Biochemist: The target is a cupin type-2 domain-containing protein from Actinomycetes, and the binder is an antibody Fv.

Target sequence: MDIRRLEHENLTRAYGLDMKLLYPWDGMTAPFRGAWCVLRPGDASVAHAHHEHEIFIGMSGRAAVVAGGRRHEFAAGDIVFLRPGIEHHLFNDPRHGEDFAYYAIWWDQAMSAEFVAHETGEAGPA

Starting design: VH: QVQLVQSGAEVKKPGASVKVSCKAFGYTFTIHYMHWVRQAPGQGLEWVGWIHPKSGDTNYAQKFQGRVTMTRDTSISTAYMELSRLRSDDTAVYYCARGNIDSAALDIWGQGTMVTVSS VL: DIQMTQSPSSVSASVGDRVTIACRASESIYDSLNWYQQRPGKAPQLLIYAADYLQSGVPSRFSGSGSGTDFTLTINSLQPEDFATYYCQQLYSRTRTFGGGTKLEIK

Folding the sequences together gives this model.
């Protein structure tokens, strides 16, 4: 069993927010990728669209998720499902006065195939 | 009063570059996106791209990829669009428009900048 | 890119008429559609966002409807100031696209 905790001092600034990728995570493989994500008060993630399926899981605080031009509140305990190709971003209104933390998990068919190949021992020397 | 004020009209020759500015007033420049949209005489609206003023990240329509560069100066709340290797069919009014952070809608527009490309 | 087709390209109507303008997307954009009005010689103005939300300050005679691929802008009781060109815009994907526009002429 391996336990990881969000440590704000170990985050990297990217895409308009502070984040830490889940990989490399020693001894763990998964059919998905993921990141710890933190939006400071006044931060907005950079709007983008991608082919991967994605979910966000709210951990603490509150923010807005804006997807396809529609704004929704997104708070701790909420789960957001994003369709492939939809442009989205998050915004933590500075008046909230606290960080918004969430997990992002994303996947596609290529990641699933890579995981299966790894787990079955089919990956040979390059 | 929320408004966007653009630089004045430009006349250019084919092969030149043009840089249009857009100064924001009355809102926090770094919160919202800045879009550029053009309109050739008698034609419809054509999206050029956007810039995220806080990060500097950009997203361009494929038609303009490699010819357009969007930048900003957050200290003076000003966005810029530069279009290079101009052609006569680049003759258009170029608008900046604020992409509202909550709706992604273009809710505030500049007055437009006419760019004329003629030999 | 997602293509947006507007129809009709132009329409003539009388003050007080009800006018509808159609916009069709080449694939589902759900409710990710905005409407803009452009009066002659002016910059465009936002009318409707997210298919059916009226922008602040826009008269209630304007309304939007639709989802998926088919959308409609309706003007109830047409006024002289509604002489303009109307554009739809999708924002579902990374690349924004506008419809070709519908020019509304008042008889």
């Amino acid at each position: 069993m391996d336990i990881r905790r969000l440590e704000h001092e170990n985050l990297t600034r990217a895409y308009g927010l502070d984040m830490k990728l889940l990989y490399p995570w020693d001894g763990m493989t998964a059919p998905f990728r993921g990141a710890w994500c933190v939006l400071r008060p006044g931060d907005a993630s950079v709007a983008h669209a991608h082919h991967e399926h994605e979910i966000f899981i709210g951990m603490s605080g509150r923010a807005a998720v804006v997807a396809g031009g529609r704004r929704h509140e997104f708070a701790a305990g909420d789960i957001v499902f994003l369709r492939p190709g939809i442009e989205h971003h998050l915004f933590n209104d500075p008046r909230h006065g606290e960080d918004f933390a969430y997990y992002a998990i994303w996947w596609d068919q290529a990641m699933s195939a890579e995981f299966v190949a790894h787990e079955t021992g089919e990956a040979g020397p390059a | 009063q929320v408004q966007l004020v653009q630089s004045g009209a430009e006349v250019k020759k084919p092969g030149a570059s043009v840089k249009v500015s857009c100064k924001a007033f009355g809102y926090t420049f770094t919160i919202h996106y800045m879009h550029w949209v053009r309109q050739a005489p008698g034609q419809g609206l054509e999206w050029v791209g956007w810039i995220h003023p806080k990060s500097g990240d950009t997203n361009y329509a494929q038609k303009f990829q490699g010819r357009v560069t969007m930048t900003r100066d957050t200290s003076i709340s000003t966005a810029y669009m530069e279009l290079s290797r101009l052609r006569s069919d680049d003759t258009a009014v170029y608008y900046c428009a604020r992409g509202n952070i909550d709706s992604a809608a273009l809710d505030i527009w500049g007055q437009g900048t006419m760019v004329t490309v003629s030999s | 890119d997602i293509q947006m087709t507007q129809s009709p390209s132009s329409v003539s109507a009388s003050v007080g008429d009800r006018v509808t303008i159609a916009c069709r997307a080449s694939e589902s954009i759900y409710d990710s559609l905005n409407w803009y009005q452009q009066r002659p010689g002016k910059a465009p103005q936002l009318l409707i966002y997210a298919a059916d939300y009226l922008q602040s300050g826009v008269p209630s005679r304007f309304s939007g409807s639709g989802s998926g691929t088919d959308f409609t802008l309706t003007i109830n009781s047409l006024q002289p100031e509604d002489f303009a060109t109307y554009y739809c815009q999708q924002l579902y994907s990374r690349t924004r696209t506008f419809g070709g526009g519908t020019k509304l002429e008042i008889k």

Where do they meet?

Structural biologist: All structures and binding effects here are computed predictions, not measurements. Numbering runs sequentially along each chain. The heavy chain covers the target loop from Asp43 to Ala47, plus strand residues Arg71, His89 and Phe91. The light chain meets target Gly68, Arg70 and the loop from Arg83 to Glu87.

Biochemist: If a variant with heavy-chain D57I + light-chain Y92R were made, would it lose grip on the target?

Structural biologist: Yes, its predicted grip loosens greatly. Heavy-chain Asp57 rests against target Val46, while light-chain Tyr92 lies on target Gly85 and Ile86 and hydrogen-bonds to the backbone of Pro84 and Glu87. The variant cannot be placed reliably. Losing the tyrosine's fit may matter, but either mutation could be responsible. The starting design stays.

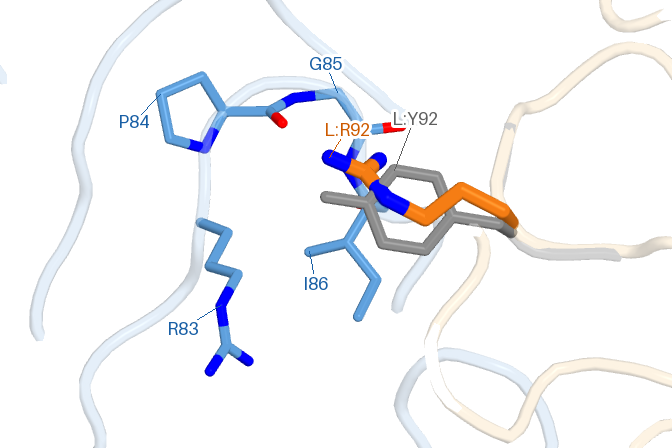
Light-chain Y92R is overlaid on the earlier pose, with the old side chain gray, the new one orange, and target Arg83, Pro84, Gly85 and Ile86 blue. Each close-up shows one of several predicted models, with close polar atoms joined by dashes; the description keeps to bonds found in a majority of the models.

Biochemist: Suppose heavy-chain D102Y were present. Would this become a poorer binder?

Structural biologist: Yes, it is predicted to be poorer, so it is dropped. Heavy-chain Asp102 lies against target Arg71 and forms a salt bridge with it. The tyrosine's placement is uncertain, but removing that charge pairing is a plausible cost.

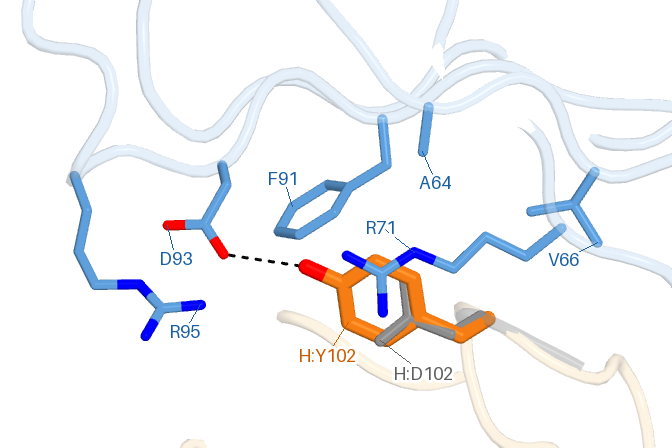
Heavy-chain D102Y is shown with target Val66, Arg71, Phe91 and nearby residues.

Biochemist: What does heavy-chain A104S do to binding?

Structural biologist: It strengthens predicted binding, giving the best design so far. Alanine grazes target Val66 and Gly69, and serine also brushes His89. A small hydroxyl may suit that partly polar spot, though such faint contacts hardly explain the gain.

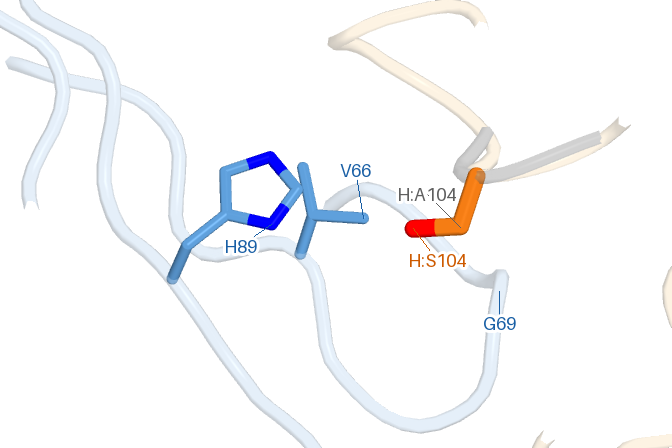
Heavy-chain A104S is shown with target Val66, Gly69 and His89.

Biochemist: Is light-chain S32R+L91A tolerated without loss of affinity?

Structural biologist: No, computed affinity falls sharply, and the pair is discarded. Both original residues sit against target Gly68, with the serine hydrogen-bonding to its backbone. No dependable pose emerges. Arginine might crowd the loop while alanine withdraws support, but this round cannot separate them.

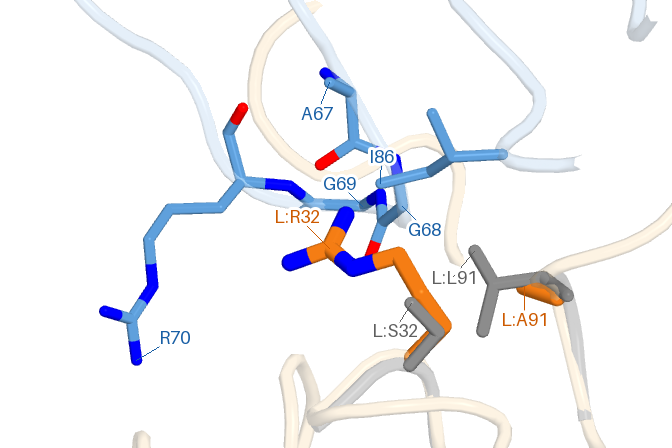
Light-chain S32R+L91A is overlaid on the earlier pose beside target Ala67 through Arg70 and Ile86.

Biochemist: Would a light-chain S32D+R96S variant lose grip?

Structural biologist: Yes, its modelled grip is far looser, so neither mutation is kept. Light-chain Ser32 bonds to the target's Gly68 backbone, and light-chain Arg96 forms a salt bridge with target Glu87. Both interactions are probably disrupted, although the new arrangement is unclear.

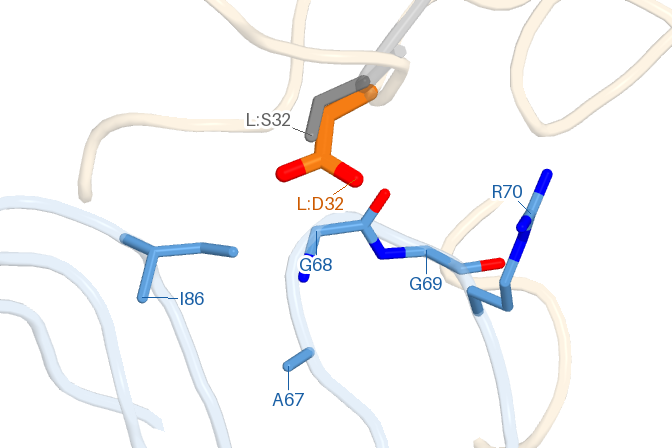
Light-chain S32D is overlaid on the earlier pose beside target Ala67 through Arg70 and Ile86.

Biochemist: Suppose light-chain D31E were present. Would the binder be poorer?

Structural biologist: No, it is expected to be about as good. Aspartate's salt bridge to target Arg70 disappears, and the longer glutamate only skims target Gly68. That suggests this particular bridge is dispensable. The best design so far keeps its aspartate.

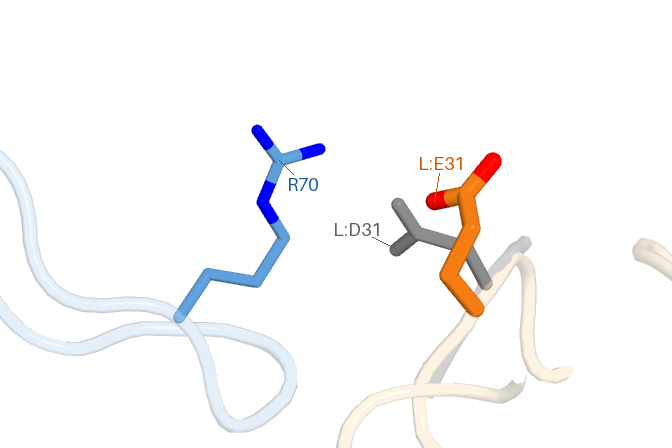
Light-chain D31E is shown with target Arg70.

Biochemist: What does light-chain S32T do to binding?

Structural biologist: It weakens predicted binding severely, so serine stays. Threonine retains a hydroxyl but adds a methyl group where serine nestles against target Gly68. With no trustworthy pose, I can only infer that this close approach to the backbone leaves no room for a branch.

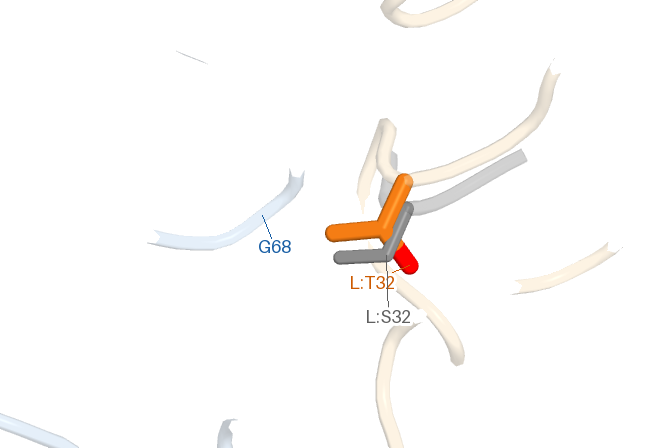
Light-chain S32T is shown with target Gly68.

Biochemist: Is heavy-chain S55A tolerated without loss of affinity?

Structural biologist: Yes, predicted affinity even improves, and the mutation carries forward. Serine lightly touches target Val46, and alanine also grazes Gly16. Nearby, heavy-chain His52 gains a hydrogen bond to the target's Ala44 backbone and packing against Val46, while heavy-chain Lys54 loses its bond to the target's Gly42 backbone. The benefit may come indirectly, from the binder's loop settling differently.

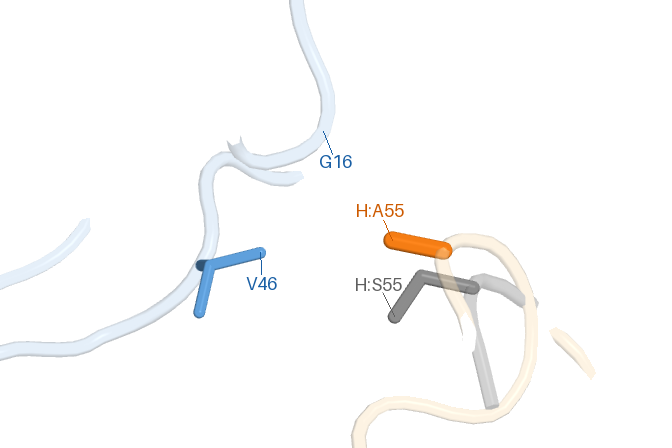
Heavy-chain S55A is shown with target Gly16 and Val46.

Biochemist: If heavy-chain H52W were made, would the binder lose grip?

Structural biologist: Yes, its computed grip loosens, so histidine remains. Tryptophan leans on target Ala44 but lacks histidine's hydrogen bond there and its packing against Val46. Heavy-chain Trp50 also loses its hold on target Val46. Heavy-chain Lys54 regains its bond to target Gly42 and escapes the like charge of target Arg13, apparently without compensating enough.

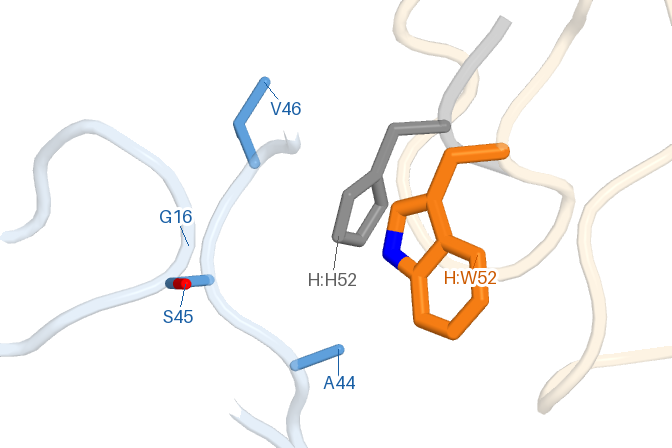
Heavy-chain H52W is shown with target Gly16, Ala44, Ser45 and Val46.

Biochemist: Suppose heavy-chain I101L were present. Would that make a poorer binder?

Structural biologist: Yes, a far poorer one in the prediction, and it is set aside. Isoleucine fits against target Ala44, His89 and Phe91. Leucine keeps the backbone hydrogen bond to His89 but packs only against Phe91. Although heavy-chain Tyr33 gains contact with target Val46, moving the side chain's branch seems to spoil the fit.

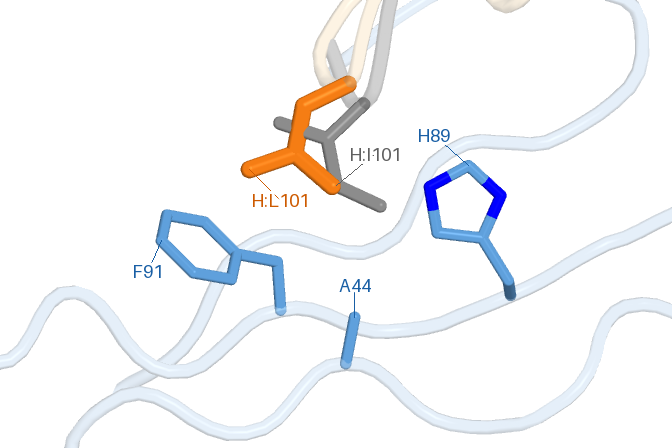
Heavy-chain I101L is shown with target Ala44, His89 and Phe91.

Biochemist: What does heavy-chain I101F do to binding?

Structural biologist: It greatly weakens modelled binding, so isoleucine stays. There is no reliable pose to compare with isoleucine's contacts at target Ala44, His89 and Phe91. Taken with leucine, this suggests that hydrophobicity is insufficient without a matching shape.

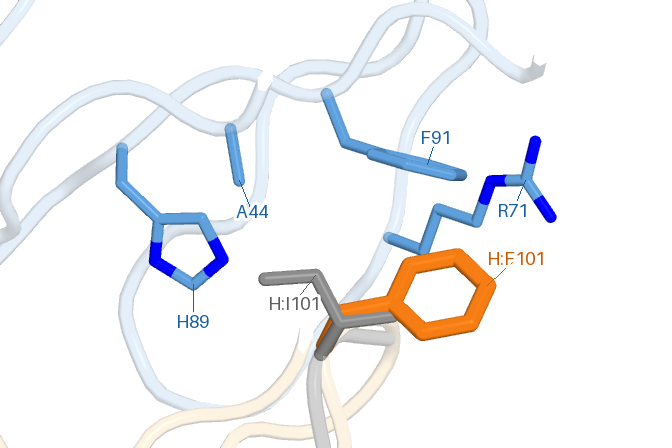
Heavy-chain I101F is shown with target Ala44, Arg71, His89 and Phe91.

Biochemist: Is light-chain S32D alone tolerated without loss of affinity?

Structural biologist: No, predicted affinity drops steeply, and it is rejected. Its geometry is uncertain, but a charged aspartate is larger than serine and cannot donate the hydrogen bond to the target's Gly68 backbone. This mutation could account for the earlier loss with light-chain S32D+R96S, leaving the effect of R96S unknown.

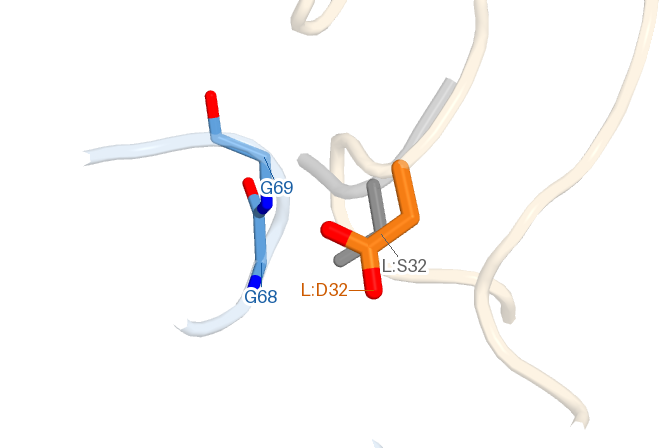
Light-chain S32D is shown with target Gly68 and Gly69.

Biochemist: Would a heavy-chain I31F variant lose grip?

Structural biologist: No, its expected grip stays about the same. Isoleucine contacts target Phe91, whereas phenylalanine also reaches Gly42 and Pro94, and heavy-chain Tyr33 gains packing against target His89. The added contact brings no clear benefit, so the best design so far is unchanged.

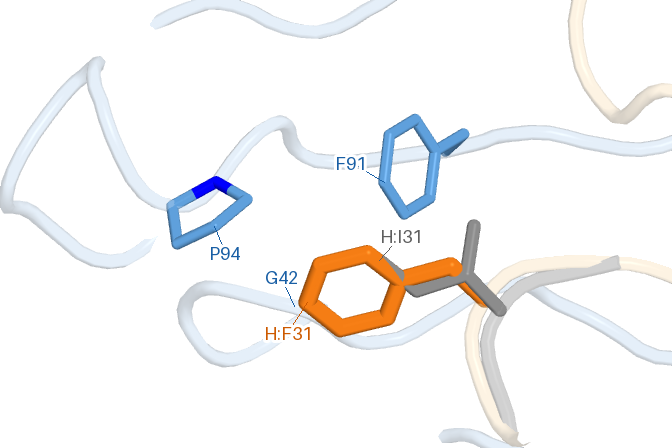
Heavy-chain I31F is shown with target Gly42, Phe91 and Pro94.

Biochemist: Suppose light-chain Y53E+R94S were present. Would the binder become poorer?

Structural biologist: No, it is predicted to be better, and both mutations are kept. Light-chain Tyr53 rests against target Arg70, whereas glutamate forms a salt bridge with it. That arginine also gains a salt bridge with light-chain Asp52 and a hydrogen bond to the backbone of light-chain Ala50. Light-chain position 94 only brushes target Ala49 and Glu87, before and after. Charge pairing is an appealing explanation, but neither mutation is tested alone.

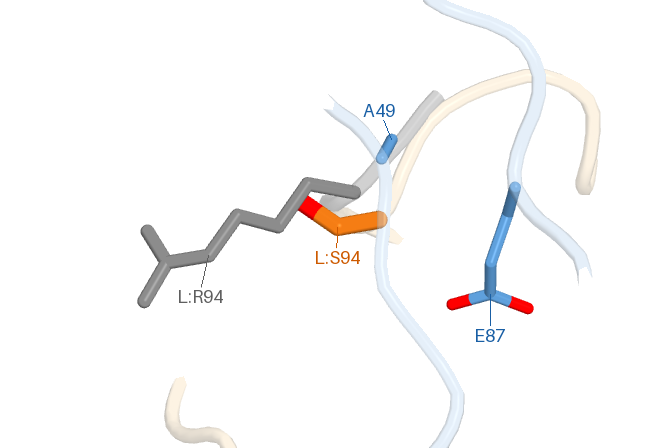
Light-chain R94S is shown with target Ala49 and Glu87.

Biochemist: Which design comes out best overall?

Structural biologist: The one with heavy-chain S55A+A104S and light-chain Y53E+R94S. It is predicted to bind far better than the start, with moderate confidence in the modelled interface.

Final design: VH: QVQLVQSGAEVKKPGASVKVSCKAFGYTFTIHYMHWVRQAPGQGLEWVGWIHPKAGDTNYAQKFQGRVTMTRDTSISTAYMELSRLRSDDTAVYYCARGNIDSSALDIWGQGTMVTVSS VL: DIQMTQSPSSVSASVGDRVTIACRASESIYDSLNWYQQRPGKAPQLLIYAADELQSGVPSRFSGSGSGTDFTLTINSLQPEDFATYYCQQLYSSTRTFGGGTKLEIK

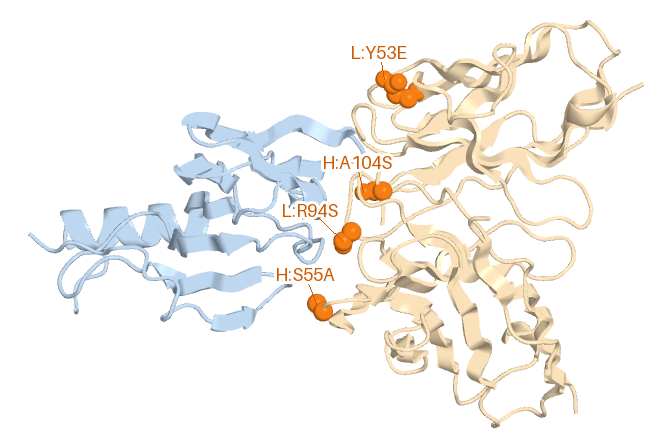
The final complex is shown with the target pale blue, the binder pale orange and the changed side chains as orange spheres.

Biochemist: So what does this target want from a binder?

Structural biologist: The predictions most clearly favor isoleucine's shape at heavy-chain 101, against target Ala44, His89 and Phe91, and a small hydrogen-bonding serine at light-chain 32, beside target Gly68. They also favor heavy-chain His52 bonding to the target's Ala44 backbone and acidic heavy-chain Asp102 facing target Arg71. At the margins, they prefer alanine at heavy-chain 55 and serine at 104, and possibly more negative charge around target Arg70.

They argue against leucine or phenylalanine at heavy-chain 101, threonine or aspartate at light-chain 32, tryptophan at heavy-chain 52 and tyrosine at heavy-chain 102. Keeping heavy-chain Asp57 and light-chain Leu91, Tyr92 and Arg96 is prudent, though they change only in paired mutations. The aromatic heavy-chain Tyr33 and Trp50 hold the target loop around Ala47 in the model, but remain untested.